An antibody Fv modelled against an EthD domain protein

The starting design was an antibody Fv set against the EthD domain-containing protein of Asterophora parasitica. Its heavy chain laid aromatic side chains across the target's strands and a neighbouring helix, while its light chain met a further helical stretch and the loop beyond. All structures and binding effects described here were computed, and only experiment could confirm them.

Target sequence: MSTEGRTDRVRLLYFLKRNPKISKEEFAHHWINIATPIYTSLDIVKRNNITAQLTVSNDNVVGAHASGFPSSDWDGVATIEGPSFEKIFESLLSDEYKSLVGIEMPKFLDPSKSQILPLNVIAVAE

Starting design: VH: QVQLVQSGGGVVQPGRSLKLSCLASGYWFMFFFHNWVKQRPGRGLEWIGRIVSFLDDTHYNQDFKDRFTISRDKSKNTLYLQMNSLRPEDTAVYYCAREWFWITVDWGQGTLVTVSS VL: DIQMTQSPSTLSASVGDRVTITCKASENVNAFGSWYQQKPGKAPKLLIYGAEYLATGVPSRFSGSGSGTDFTLTISSLQPDDFATYYCGQALSTRPTFGQGTKVEVK

Modelled complex:
């Protein structure tokens, strides 16, 4: 199977650790209801056809804790999808992003522990 | 564990050139912004410039733009600072650093450059 | 350029003292203020980001406050490990800038 996948869209995963001073619930609230809606509303995000999908860690899976399986080290994962990594980074470098989204980021995440992973999309089921 | 391991410093004569290296590990180097910061002996911190590693896009403090160049090598996870036409006032410790949301979150150990005749 | 001015430049203190360092920005930097600790021969270490949030591994005796132009770093009860130089910084502008530093010395 080719690792190139789709050639018209790429994905960038953001692996997030929460600000250590807040709960998981406070992290999810700020991220999902404040920061991400601001990002997806930016003119550059709309012009560049960028979309976002959020996944929040769920430590309440009873079977995982009862069986001794390790919990996730991440508090959330954002999938940012766009036509190229260049177009995604153009949005992140914009003054619009910094002034509107960047000001919100330290309120809920820990920048020293968060990571980024680029991905190609490979469709395996239709 | 995030690590930034620096090398390439030393004593050089005025007018010469030197290239500093910063080897990154423990994170996806290409998808973070990186900085170089200068600290002269007994002085504070002075930002030299930033590279958006994925785009190979650089931004400089105007005081350094004409003599210093920031670059990186994707295959080696290494950040570089090329310093040309060195002067005695360039004598300093030089730090590479990882940036996240415009906050400098991780620093290399520093590389001493001494410019003297 | 946004200039960051720290006060005081040098501070003599004893173990157990409450230490306060202030930083004033020449322009409004919103919450993009940060604080760094540096010991001799070592790299700076991030202490506070977003004006008030402790970086991972930073002891709870450290705290930050402020917004806009005025920022404060407080050490509630100084420990031997805390004798160091402290820098504030801003990253709102395209050219990040740092304060001149505050050296905290043994009294």
């Amino acid at each position: 199977m080719s690792t190139e996948g789709r050639t018209d869209r790429v994905r960038l995963l953001y692996f997030l650790k929460r600000n250590p001073k807040i709960s998981k619930e406070e992290f999810a609230h700020h991220w999902i209801n404040i920061a991400t809606p601001i990002y997806t509303s930016l003119d550059i995000v709309k012009r560049n056809n960028i979309t976002a999908q959020l996944t929040v860690s769920n430590d309440n899976v009873v079977g995982a804790h009862a069986s001794g399986f390790p919990s996730s080290d991440w508090d959330g994962v954002a999938t940012i999808e766009g036509p190229s990594f260049e177009k995604i980074f153009e949005s992140l470098l914009s003054d619009e992003y910094k002034s509107l989204v960047g000001i919100e980021m330290p309120k809920f995440l820990d920048p020293s522990k968060s990571q980024i992973l680029p991905l190609n999309v490979i469709a395996v089921a239709e | 564990q995030v690590q930034l391991v620096q090398s390439g410093g030393g004593v050089v004569q005025p007018g010469r050139s030197l290239k500093l290296s910063c080897l990154a590990s423990g994170y996806w180097f290409m998808f973070f912004f990186h900085n170089w910061v200068k600290q002269r002996p007994g002085r504070g911190l002075e930002w030299i410039g930033r590279i958006v590693s994925f785009l190979d896009d650089t931004h400089y403090n105007q005081d350094f733009k004409d003599r210093f160049t920031i670059s990186r090598d994707k295959s080696k996870n290494t950040l570089y600072l090329q310093m040309n036409s060195l002067r005695p006032e360039d004598t300093a410790v030089y730090y590479c650093a990882r940036e996240w949301f415009w906050i400098t979150v991780d620093w290399g150990q520093g590389t001493l450059v001494t410019v003297s005749s | 350029d946004i200039q960051m001015t720290q006060s005081p430049s040098t501070l003599s203190a004893s173990v157990g003292d409450r230490v306060t360092i202030t930083c004033k920005a020449s322009e409004n930097v919103n919450a993009f203020g940060s604080w760094y600790q540096q010991k001799p021969g070592k790299a700076p270490k991030l202490l506070i980001y977003g004006a008030e949030y402790l970086a991972t591994g930073v002891p709870s005796r450290f705290s930050g406050s402020g917004s806009g132009t005025d920022f404060t770093l407080t050490i509630s009860s100084l420990q031997p490990d805390d004798f160091a130089t402290y820098y504030c910084g801003q990253a709102l502008s395209t050219r990040p800038t740092f304060g001149q530093g505050t050296k905290v010395e043994v009294k």

Numbering runs sequentially along each chain; binder residues are labelled heavy or light, and unlabelled residues are the target's. Heavy F31 in CDR-H1 sat among L12, F85, F89, I116 and P118, and heavy W100 and F101 in CDR-H3 covered the surface from Y14 to M105 and P111. Light Y49 and T56 hydrogen-bonded to the loop at L109 and D110, and the CDR-L3 backbone engaged K98.

With heavy Y27S, F32Y and I103V and light Y49A, the complex was predicted to be far less stable. No reliable binding geometry emerged, so only the old contacts can be read. Heavy Y27 had grazed Q115, heavy F32 had touched I116, and heavy I103 had met P111. Light Y49, a framework residue, had covered P106 and P111 and hydrogen-bonded to the L109 backbone. Alanine can do little of that, though the blame could not be apportioned.

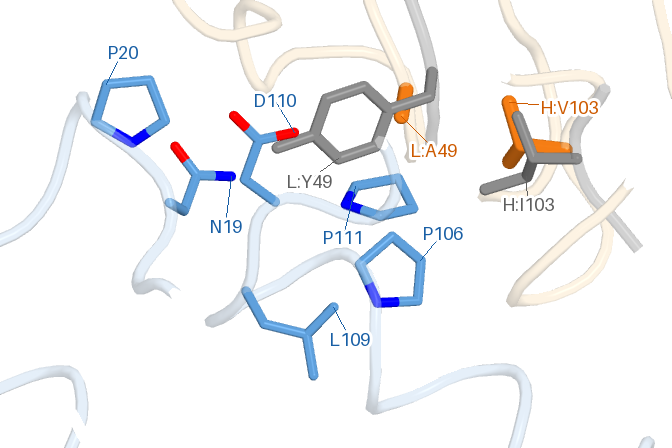
Light Y49A and heavy I103V near P106, L109 and P111, with old side chains in gray, new ones in orange and target residues in blue. These views use one predicted model apiece and draw its polar contacts as dashes; the text follows the consensus of the predictions, so the two can differ.

Swapped into the running best, still the starting design, heavy F31Y, W100Q and F101G with light F32Y greatly impaired predicted binding. Again the model could not place the Fv with confidence. The substitutions added hydroxyls to rings that had faced the greasy F85 and F89 patch and the helix at G102 and I103, and removed both rings from the surface around Y14 and M105. Losing so much nonpolar contact was a plausible cause.

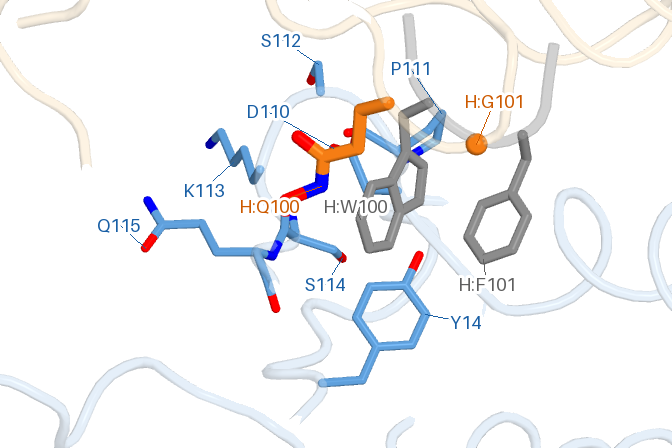
Heavy W100Q and F101G beside Y14 and the stretch from D110 to Q115.

It seemed that heavy R98W with light G50N left computed affinity about where it was. Heavy R98 had only skirted P111, S112 and S114, and tryptophan made no lasting contact. The asparagine in CDR-L2 rested on P106, which glycine had hardly reached. Small gains and losses elsewhere may have cancelled, and neither substitution was kept.

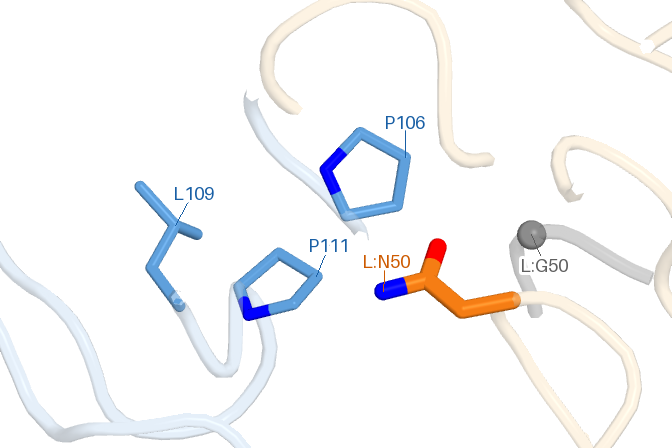
Light G50N near P106, L109 and P111.

Heavy F32Y with W100M was evaluated next, and the prediction was favorable. The tyrosine kept its contact with I116 and added a hydrogen bond to that residue's backbone. Methionine gave up Y14 but held P111, S114 and I116 and reached Q115, while heavy F101 traded Y97 for L16 and P111. A polar anchor on the strand and a flexible nonpolar chain could each have helped. The pair became the running best.

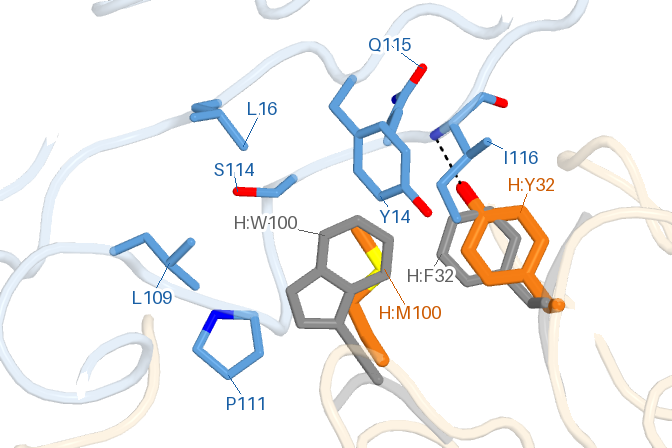
Heavy W100M and F32Y near Y14, P111, Q115 and I116.

On acquiring heavy L55R and light F32R, Y49F and A91P, the binder was expected to form a less stable complex. Heavy R55 in CDR-H2 stayed against E86, without a salt bridge, and lost F89. Light R32 gained a hydrogen bond to the K98 backbone, but light F49, lacking a hydroxyl, lost the one to L109. Light P91 still bonded to K98, whereas its neighbour light L92 let go. The losses apparently outweighed the gain, and the set was dropped.

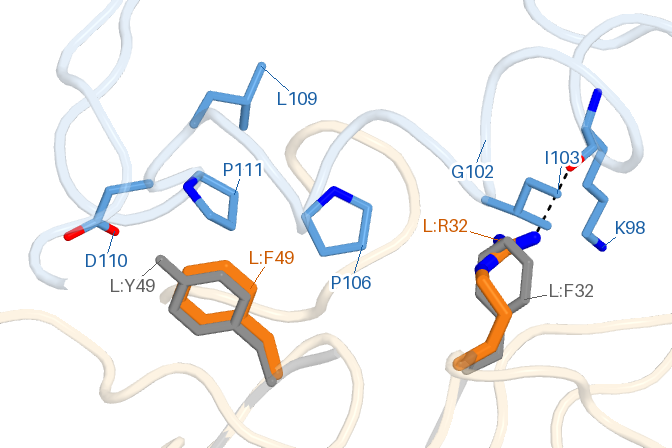
Light Y49F and F32R near K98, I103, P106 and L109.

Introducing heavy F31L, F101I and V105P with light L92P sharply weakened modelled binding, leaving no trustworthy pose. Aliphatic side chains replaced the rings that had lain against F85 and F89 and against Y14 and M105, and may have filled those sites poorly. The prolines could also have distorted CDR-H3 beside P111 and S112, or CDR-L3 where it met K98.

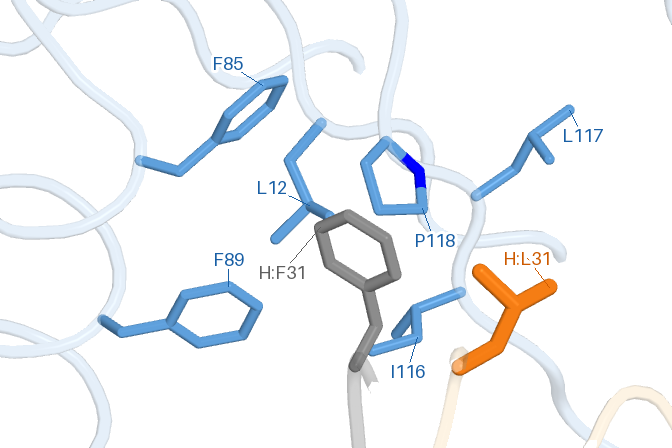
Heavy F31L among L12, F85, F89, I116 and P118.

Heavy Y32M and F101Y with light Y53F and T56I appeared to leave predicted affinity far lower. The binding mode was unresolved. The set removed the side chains that had hydrogen-bonded to I116 and D110, took the hydroxyl from a CDR-L2 ring beside N19 and K107, and added one to the ring facing L16, M105 and L109. Polarity may thus have been misplaced at several sites.

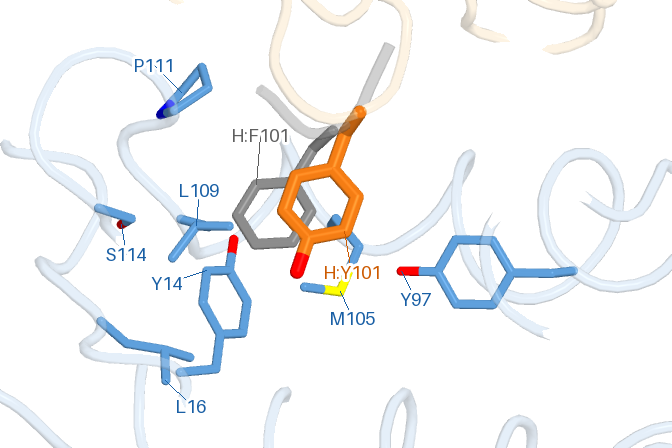
Heavy F101Y near Y14, L16, M105 and L109.

For light L92N alone, the computed verdict was favorable. This CDR-L3 position bonded to K98 through its backbone both before and after. Elsewhere heavy W102 gained Y97 and G102 and light A31 gained I103, while heavy F101 lost L16 and light S93 lost its bond to K98. The local contacts did not explain the benefit, though asparagine may have let the loops settle differently. It joined the running best.

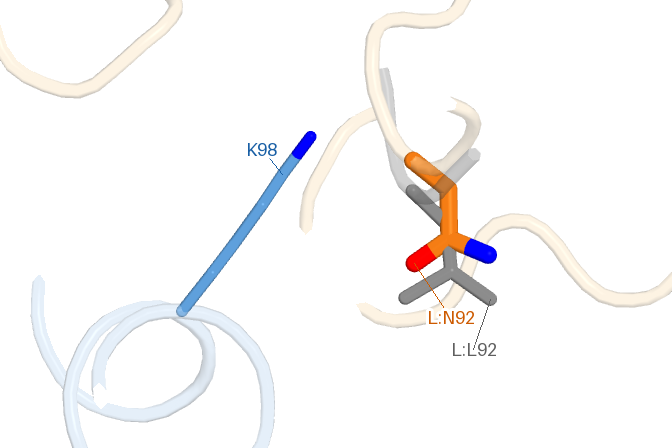
Light L92N beside K98.

Given heavy M100Q, the complex was predicted to be much less stable. Glutamine formed hydrogen bonds to Y14 and to the backbone of P111 and S114, but lost methionine's contacts with Q115 and I116. Light A31 also left I103 and P106, and light E52 lost a salt bridge with K21. The new bonds probably failed to repay the cost of stripping water from an amide and giving up nonpolar contact.

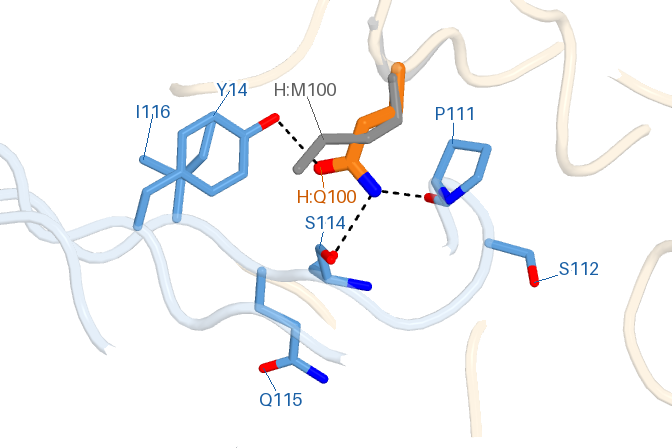
Heavy M100Q near Y14, P111, S114 and I116.

Placed in the running best, light T56L impaired predicted binding. Leucine still lay against K113 but could not make threonine's hydrogen bond to D110. Light N30 and S93 regained contacts elsewhere, evidently without compensating. This CDR-L2 position seemed to need a polar partner for the aspartate, and threonine stayed.

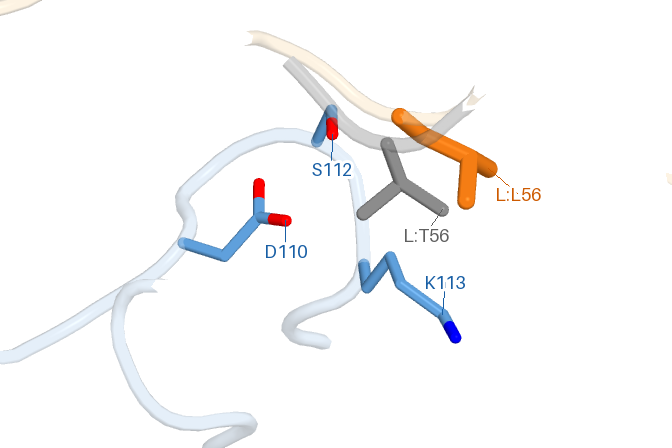
Light T56L beside D110, S112 and K113.

Heavy F54G and F101L with light Y49F and Y53R seemed to lower computed affinity greatly, and no dependable complex was obtained. Glycine removed the CDR-H2 ring from F85, E86 and F89, leucine replaced the ring near Y14 and M105, and the hydroxyl serving L109 was lost. Arginine also brought positive charge to a site beside K21 and K107. Any of these could have contributed.

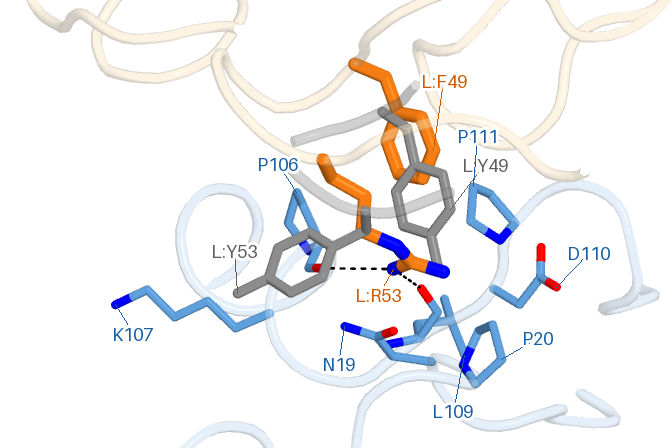
Light Y53R and Y49F near N19, P106, K107 and L109.

Heavy F54G and V105F with light Y53L and S93A drew a strongly unfavorable prediction, also without a credible pose. Besides uncovering F85 and F89 again, the set put a bulky ring where valine had met P111 and S112, and a nonpolar side chain beside N19 and K21. Light S93 had only brushed K98. The individual effects could not be separated.

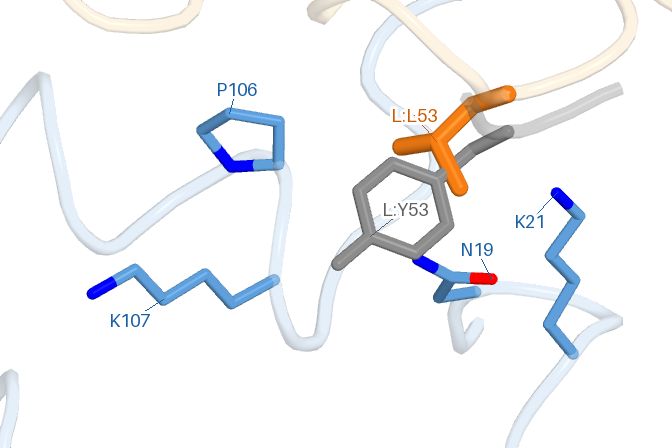
Light Y53L near N19, K21, P106 and K107.

With heavy M100I, the complex was expected to be far less stable. Isoleucine touched only P111, losing S114, Q115 and I116; heavy V105 also slipped off P111, and light A31 off I103 and P106. Hydrophobicity alone was therefore insufficient. Tryptophan and methionine had both reached I116, while glutamine and the shorter, branched isoleucine had not, suggesting that the site rewarded a long nonpolar side chain.

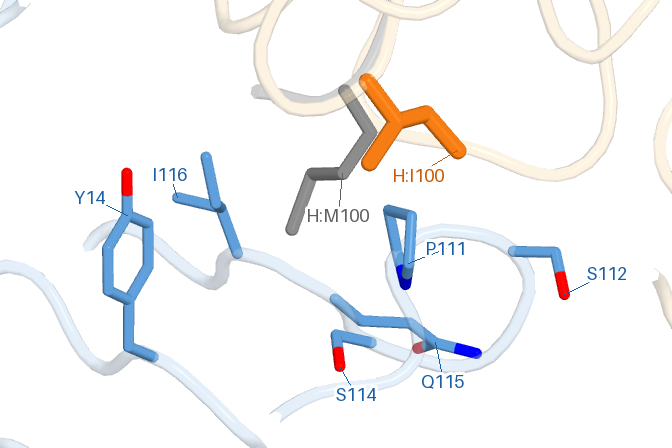
Heavy M100I near P111, S114, Q115 and I116.

Swapping in heavy F33P and W102F with light A31N and Y53E boosted modelled binding. Light E53 gave up K107 but kept P106, hydrogen-bonded to N19 and formed a salt bridge with K21, which light E52 released. Light N31 in CDR-L1 left P106 and added a hydrogen bond to the I103 backbone. Heavy P33 kept L93 but lost F89, and heavy F102 held Y97 and K98 while trading G102 for L93. Better polar matching was an attractive explanation, but no substitution was tested alone. All four entered the running best.

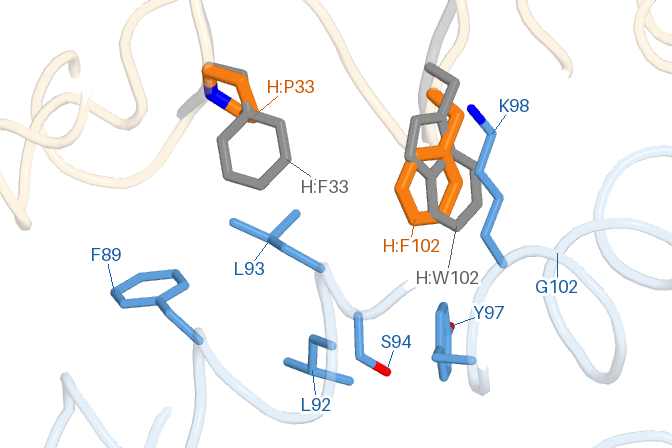
Heavy W102F and F33P near F89, L93, Y97 and K98.

Heavy V105Y with light G50Y appeared to leave predicted affinity much lower. Light Y50 gained broad contact with G102, I103 and P106, but heavy Y105 scarcely reached P111 and lost S112. Farther away, heavy F31 lost L12, F85 and I116. The added bulk may have levered the Fv out of its hydrophobic seat, and the pair was discarded.

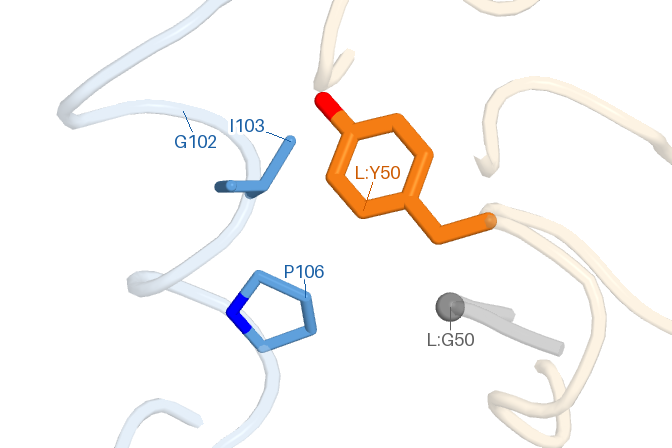
Light G50Y beside G102, I103 and P106.

When heavy W28D, F54I and V105A and light N30I were evaluated, the computed result was strongly unfavorable. Heavy I54 still met F85 and F89, and light I30 still met I103. However, aspartate abandoned tryptophan's CDR-H1 contacts with L117 and P118, and alanine no longer held P111 and S112. Heavy F31 and M100 also lost contacts, so a general loosening along the strands seemed likely.

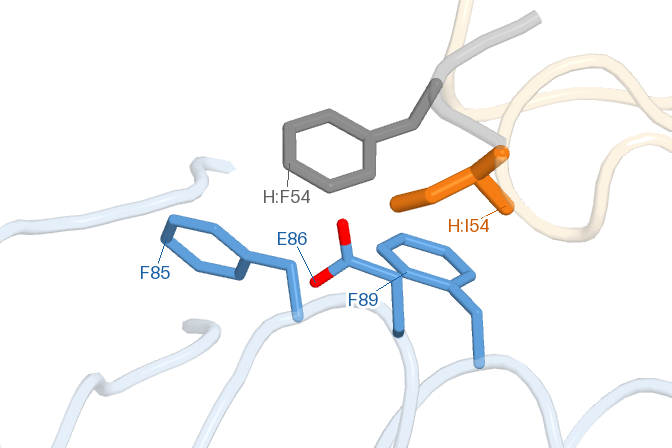
Heavy F54I beside F85, E86 and F89.

The best design overall carried heavy F32Y, F33P, W100M and W102F and light A31N, Y53E and L92N. It was predicted to bind far better than the start, although confidence in its modelled interface was only moderate.

Final design: VH: QVQLVQSGGGVVQPGRSLKLSCLASGYWFMFYPHNWVKQRPGRGLEWIGRIVSFLDDTHYNQDFKDRFTISRDKSKNTLYLQMNSLRPEDTAVYYCAREMFFITVDWGQGTLVTVSS VL: DIQMTQSPSTLSASVGDRVTITCKASENVNNFGSWYQQKPGKAPKLLIYGAEELATGVPSRFSGSGSGTDFTLTISSLQPDDFATYYCGQANSTRPTFGQGTKVEVK

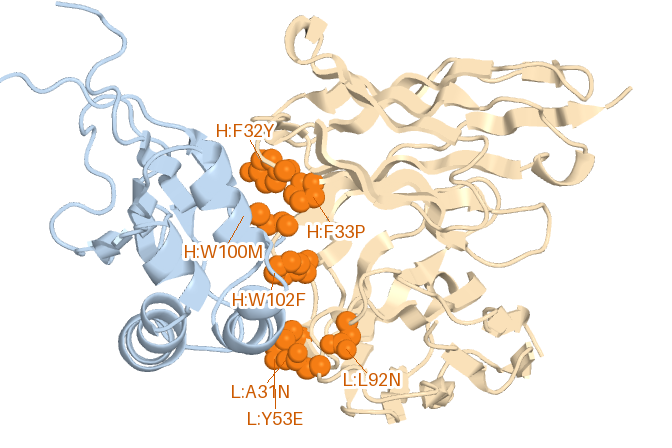
The whole final complex, with the target in pale blue, the binder in pale orange and side chains that differ from the start as orange spheres.

For this target, the predictions favored a nonpolar heavy-chain core: aromatic rings at heavy 28, 31 and 54 over L117, P118, F85 and F89, phenylalanine at heavy 101 by Y14 and M105, methionine at heavy 100 reaching I116, and a compact valine at heavy 105. Around it they favored polar partners: heavy Y32 for the I116 backbone, light N31 for the I103 backbone, light Y49 for the L109 backbone, light E53 for N19 and K21, light T56 for D110, and asparagine at light 92, where the CDR-L3 backbone met K98. The clearest things to avoid were glutamine or isoleucine at heavy 100 and leucine at light 56, each tested alone. Stripping the core rings, resizing heavy 105 or removing the light Y49 hydroxyl was also disfavored, though only in combination with other substitutions.